# Nanobody substitutions against a peptidase C39 domain

The surface this nanobody covers is made of helices and the short loops that follow them, with a strand at one edge. Much of it is hydrophobic, with exposed backbone carbonyls and scattered charges among the nonpolar side chains. It belongs to a peptidase C39 domain-containing protein from the Microgenomates group. All structures and effects described here come from comparing computed models of the complex, and none is measured.

Target sequence: MLSSQLISMKPIKQDNPLGCAVACAAFILRITYGESLNLFKNGRNKANSTGFLCKEIIAVLEQIGFKYEYKHVNGKTKKKIRRLNSIVFLRRSKRYPRGHYMVRSANNRWMDPWINFPNKEIEAGCRGRLPERPIYGILEIE

Starting nanobody: DVQLVESGGGLVQPGGSLRLSCAASESISSFRFMAWYRQGPGEQRELVAVIYPRGFIIYADSVKGRFTISRDNAKNMVYLLMSNLRPEDTAVYYCNRNGEEPWGQGTQVTVSS

This is the structural model for those sequences.
Amino acid sequence: MLSSQLISMKPIKQDNPLGCAVACAAFILRITYGESLNLFKNGRNKANSTGFLCKEIIAVLEQIGFKYEYKHVNGKTKKKIRRLNSIVFLRRSKRYPRGHYMVRSANNRWMDPWINFPNKEIEAGCRGRLPERPIYGILEIE
Amino acid sequence: DVQLVESGGGLVQPGGSLRLSCAASESISSFRFMAWYRQGPGEQRELVAVIYPRGFIIYADSVKGRFTISRDNAKNMVYLLMSNLRPEDTAVYYCNRNGEEPWGQGTQVTVSS
Repeated sequence: MLSSQLISMKPIKQDNPLGCAVACAAFILRITYGESLNLFKNGRNKANSTGFLCKEIIAVLEQIGFKYEYKHVNGKTKKKIRRLNSIVFLRRSKRYPRGHYMVRSANNRWMDPWINFPNKEIEAGCRGRLPERPIYGILEIE
Repeated sequence: DVQLVESGGGLVQPGGSLRLSCAASESISSFRFMAWYRQGPGEQRELVAVIYPRGFIIYADSVKGRFTISRDNAKNMVYLLMSNLRPEDTAVYYCNRNGEEPWGQGTQVTVSS
């Protein structure tokens, strides 16, 4: 049985300071960060400057064939963000001055593309709990 | 559980071609994606190509232009046509659905003169 040691979804680190959305899409699509970056319009420039809106992430996923929508996180959506392959946007805060995207992974964890923020030697990992309040959920339809 | 069976590997000279096949025991049209991975000696398993349900395809940079993934939903088959093979392509090739368990046994491809 060769597969059991390789079944975990490996975290994907962001390669650009504002590229957490790119890493989350890469994780969902099971491609590299670089391959994911190529799917975003003006992706390289935006990953180093503005980051990405929820609508831009949805556009990439829809291009591939997966329908998503984004919603405010509230009592009605709070359980939905915990579904596998949901993306959350964490509010801007002292910890995350530009906000931060993370994606729901297997085993009730969150994949964090920059788990050691703000260390410039970026590493990804998985967390049991969100490190900041989520304000948007990017949720697969159906 | 789905069963995935790879075949078509073998010994081939540099510049040669092979076609790998993957038979699935369930309808592949219901999966989020099908993919080929490979693992060379002493290396970690890496993505080679992925095909999504609506036909969108992504290749690893190392194989782009040389390899072609395709599928036959009616036969529950996925294929990897490998052309212009190089020694660096030597690996066990695995077919997979959704990036999840289970993995098949794999098929060995050896590119050597």

Residues are numbered sequentially along each chain, without an antibody numbering scheme.

In the starting model, the nanobody's CDR2 loop covers much of the hydrophobic patch, which includes target Leu29, Ile31, Leu39, Ile64 and Phe66. CDR1 reaches target Arg30, Phe66 and Glu140, while CDR3 lies near the target's N-terminus. Each mutant is compared with the baseline, the best design up to that point.

## N98F

N98F, in CDR3, is predicted to destabilize the complex. The original Asn98 only grazes target Arg30, whereas Phe98 forms a backbone hydrogen bond to it. That apparent gain does not explain the result, although the bulky ring may be hard to accommodate. The starting design remains the baseline.

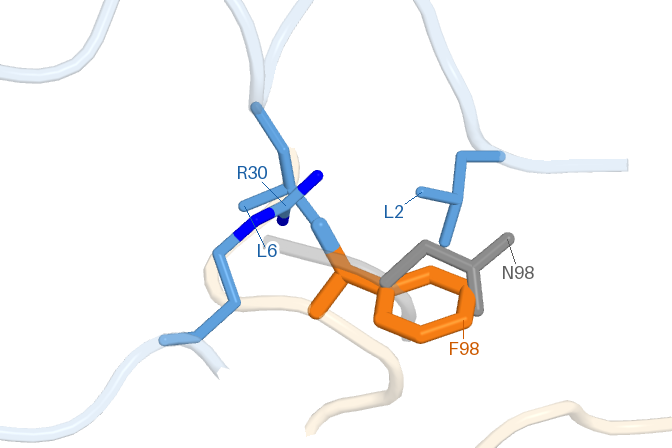
N98F beside target Leu2, Leu6 and Arg30, with the old side chain in gray, the new one in orange and target residues in blue. In every panel, a dashed line is a polar contact in that particular model; the text counts only contacts that most of the models share.

## N98G

The model predicts that N98G stabilizes the complex. Gly98 also makes a backbone hydrogen bond to target Arg30, and the binding pose shifts. Nanobody Glu100 gains a salt bridge with Arg30, and nanobody Phe33 now rests against target Leu29. Removing the side chain probably lets the loop settle where its neighbors can contribute more. N98G enters the baseline.

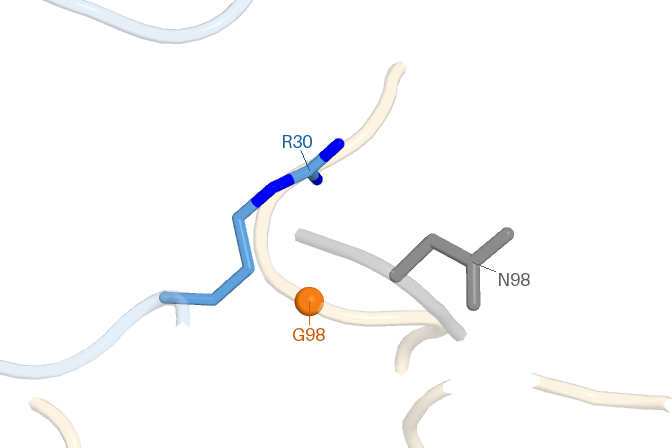
N98G and target Arg30, with the old binder superimposed on the new pose.

## G98P

With G98P, the predicted complex is far less stable. Proline presses against target Arg30, but the backbone hydrogen bond disappears, as does the salt bridge from nanobody Glu100. Proline has no amide hydrogen and tightly restricts the backbone, either of which could disrupt this arrangement. Gly98 stays.

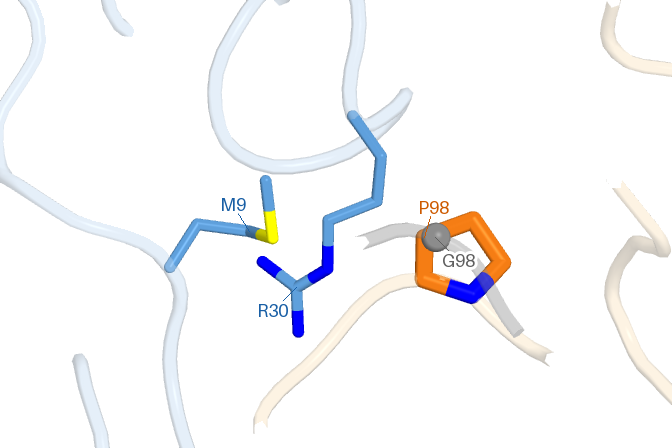
G98P with target Met9 and Arg30.

## G98L

G98L is predicted to destabilize the complex strongly. Leu98 keeps the backbone hydrogen bond and adds side-chain contact with target Arg30, yet nanobody Glu100 loses its salt bridge to that arginine. Extra packing seems a poor trade when it disturbs a neighbor, and the baseline keeps glycine.

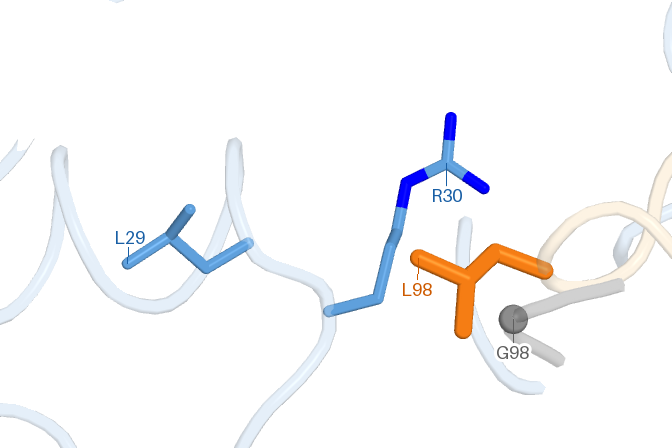
G98L with target Leu29 and Arg30.

## Y59A

Y59A, in CDR2, leaves predicted stability essentially unchanged. Tyrosine and alanine alike make only glancing contact with target Glu35, so the ring appears to add little to this interface. A close approach between the like charges of nanobody Arg54 and target Lys67 also disappears, without evident benefit. The substitution is not carried forward.

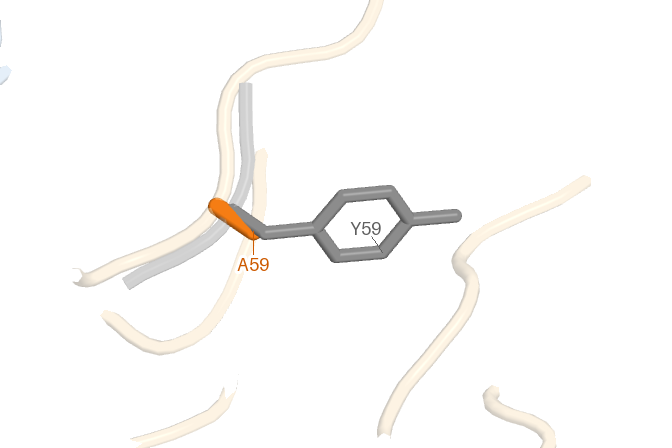
Y59A, with no target residue near enough to be drawn.

## R32E

Reversing a CDR1 charge with R32E is predicted to destabilize the complex. Nanobody Arg32 lies against target Phe66 and forms a salt bridge with target Glu140. The shorter, negative glutamate cannot make that bridge and hardly reaches the ring, and nanobody Phe33 loses contact with target Leu29 as well. Both the length and the charge of arginine likely matter, and it is retained.

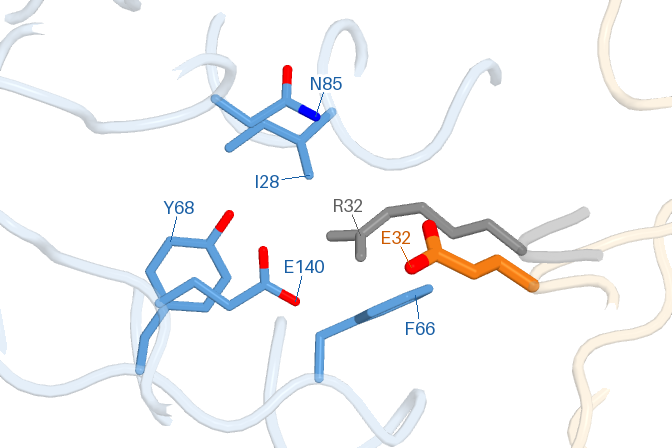
R32E with target Ile28, Phe66, Tyr68, Asn85 and Glu140.

## G98R

For G98R, the prediction is a less stable complex. The backbone hydrogen bond to target Arg30 survives, but nanobody Phe33 comes away from target Leu29. Repulsion between the arginines is conceivable, although uncharged residues also fare worse than glycine here, which suggests a broader problem of fit. The baseline is unchanged.

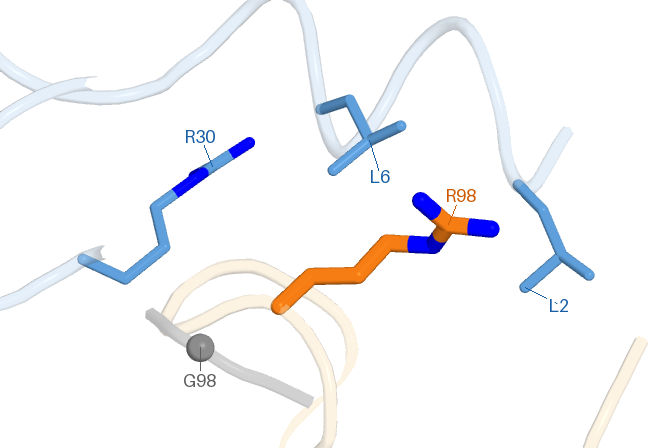
G98R with target Leu2, Leu6 and Arg30.

## Y52R

Y52R, in CDR2, is predicted to destabilize the complex severely. Nanobody Tyr52 sits among target Leu29, Ile64 and Phe66 and hydrogen-bonds to the Leu29 backbone. With arginine, the model cannot place the nanobody reliably, so no new contacts can be described. A flexible, charged side chain is probably a poor match for this largely nonpolar site. Tyr52 stays.

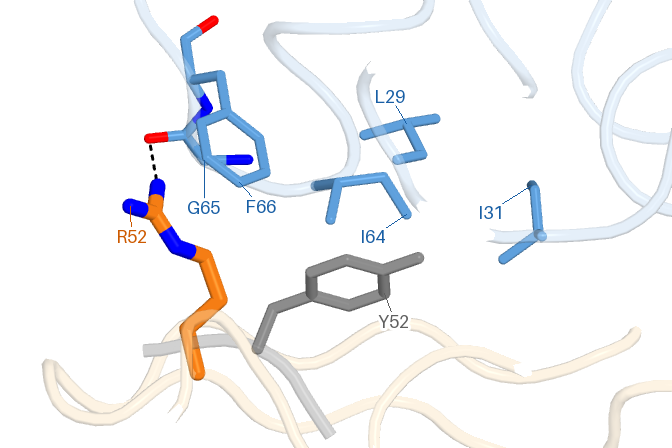
Y52R with target Leu29, Ile31, Ile64, Gly65 and Phe66.

## F33Y

Adding a hydroxyl in CDR1 through F33Y is predicted to stabilize the complex. Tyr33 preserves the phenylalanine's packing against target Leu29 and Arg30 and adds a hydrogen bond to the backbone of target Ile28. Carbonyls near the end of a helix often lack partners within it, and the hydroxyl plausibly satisfies one. The baseline becomes F33Y/N98G.

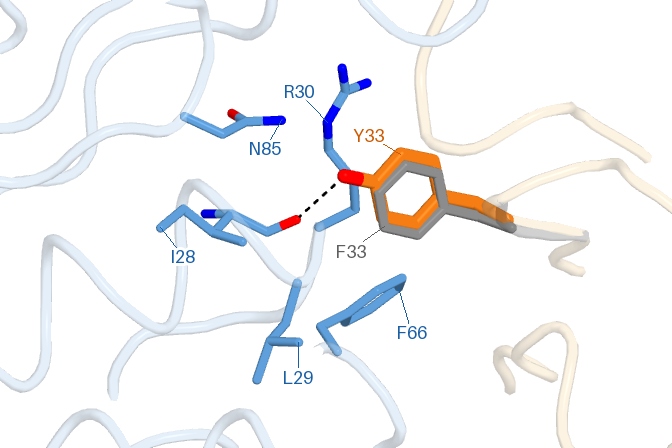
F33Y with target Ile28, Leu29, Arg30, Phe66 and Asn85.

## G98D

A large predicted destabilization follows G98D. Aspartate might seem a natural partner for target Arg30, but it shows only the backbone hydrogen bond that glycine already makes, and the pose shifts. Nanobody Tyr33 trades its hydrogen bond to target Ile28 for one to Arg30 and leaves target Leu29, while nanobody Ile58 loses touch with target Leu39.

Every other residue tried at position 98 does worse than glycine, whatever its charge. This suggests that the loop needs glycine's small size or backbone freedom, and Gly98 is kept.

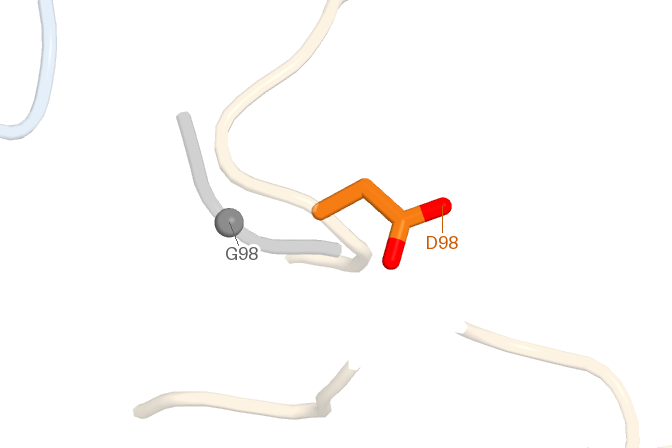
G98D, with the old binder superimposed on the new pose and no target residue near enough to be drawn.

## E101D

Shortening a CDR3 side chain with E101D makes no appreciable difference to predicted stability. Glu101 merely brushes target Met1 in the baseline, and Asp101 has no consistent target contact. Nanobody Ile58 loses its contact with target Leu39, apparently at little cost. Position 101 looks peripheral, and the glutamate remains.

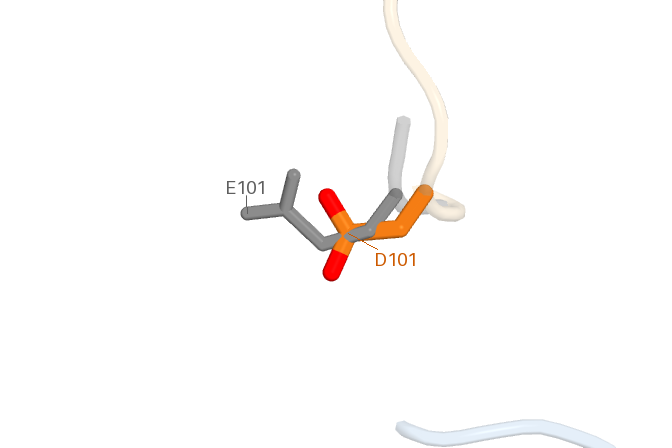
E101D, with no target residue near enough to be drawn.

## F56S

F56S, in CDR2, is predicted to stabilize the complex. The phenylalanine lies across target Leu39, Gln63 and Ile64. Serine keeps only Ile64 from that group but adds a hydrogen bond to its backbone, and nanobody Ile58 now reaches Ile64 too. The polar contact and the neighbor's added packing seem to outweigh the lost ring. The baseline becomes F33Y/F56S/N98G.

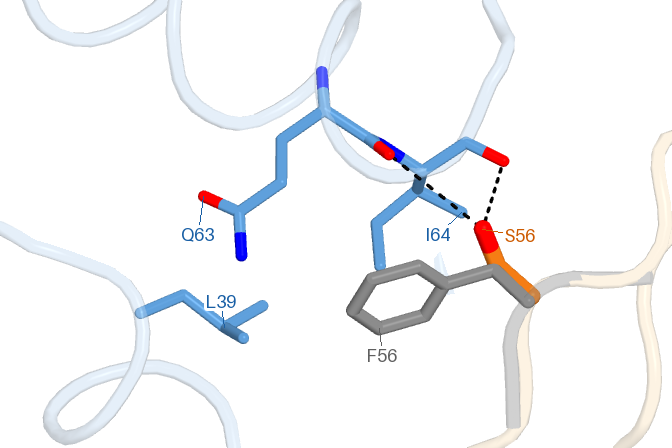
F56S with target Leu39, Gln63 and Ile64.

## I58L

The isomeric CDR2 substitution I58L is predicted to destabilize the complex sharply. Nanobody Ile58 contacts target Ile31, Glu35, Leu39 and Ile64, and leucine retains all but Glu35. That loss hardly accounts for so large an effect. Isoleucine branches closer to the backbone, which may give a better fit or hold its own strand more firmly. Ile58 is retained.

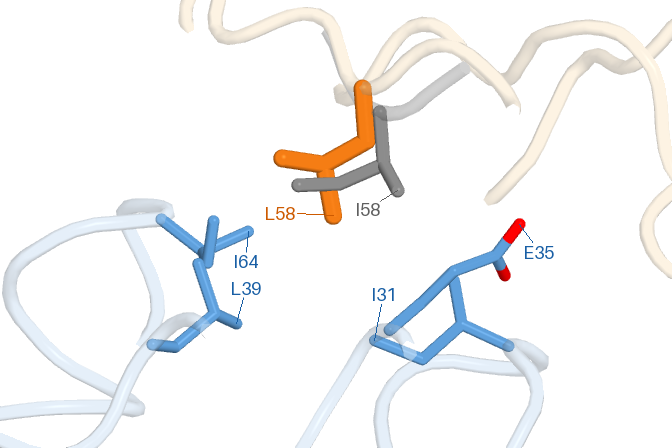
I58L with target Ile31, Glu35, Leu39 and Ile64.

## Y52Q

Y52Q makes the predicted complex much less stable. The model finds no dependable pose to replace the one in which nanobody Tyr52 meets target Leu29, Ile64 and Phe66. Glutamine can donate hydrogen bonds, but it lacks the reach and flat nonpolar face that probably suit tyrosine to this site. The baseline stands.

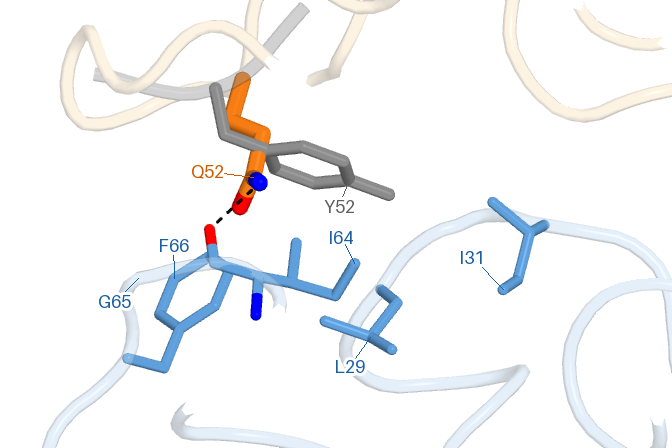
Y52Q with target Leu29, Ile31, Ile64, Gly65 and Phe66.

## Y52W

Y52W is predicted to destabilize the complex greatly. Here too the nanobody's placement becomes uncertain, so an aromatic ring alone does not seem sufficient. Tryptophan is bulkier and has no hydroxyl to offer the backbone of target Leu29. Taken with arginine and glutamine, it suggests that the site needs tyrosine's particular shape and hydrogen-bonding geometry. Tyr52 is kept.

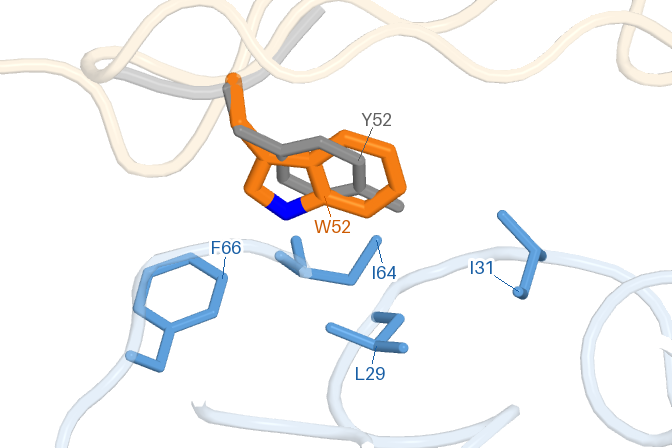
Y52W with target Leu29, Ile31, Ile64 and Phe66, the mutant superimposed on the earlier design's pose.

## The F33Y/F56S/N98G design

The best design overall carries F33Y/F56S/N98G. Its complex is predicted to be far more stable than the starting one, and its interface is modelled with confidence.

Final nanobody: DVQLVESGGGLVQPGGSLRLSCAASESISSFRYMAWYRQGPGEQRELVAVIYPRGSIIYADSVKGRFTISRDNAKNMVYLLMSNLRPEDTAVYYCNRGGEEPWGQGTQVTVSS

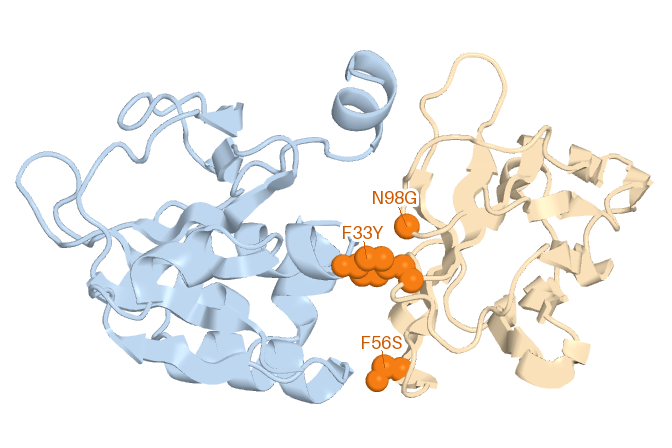
The whole final complex, with the target in pale blue, the nanobody in pale orange and side chains that differ from the start as orange spheres.

## What this target wants from a binder

The predictions favor well-fitted hydrophobic packing combined with hydrogen bonds to the target's backbone. Nanobody Tyr52 and Tyr33 supply both, bonding to target Leu29 and Ile28 respectively. At nanobody position 56, a small polar serine that bonds to target Ile64 is preferred to phenylalanine, while position 58 favors isoleucine against target Ile31, Leu39 and Ile64. Nanobody Leu47, Pro53 and Arg54 complete the contact surface, though they are untested.

Salt bridges flank this core. The models favor arginine at nanobody position 32, facing target Glu140, and glycine at 98, which appears to help nanobody Glu100 pair with target Arg30. They argue against a side chain at 98, a negative charge at 32, leucine at 58 and replacing Tyr52. Positions 59 and 101 tolerate the substitutions tried but show no predicted gain from them.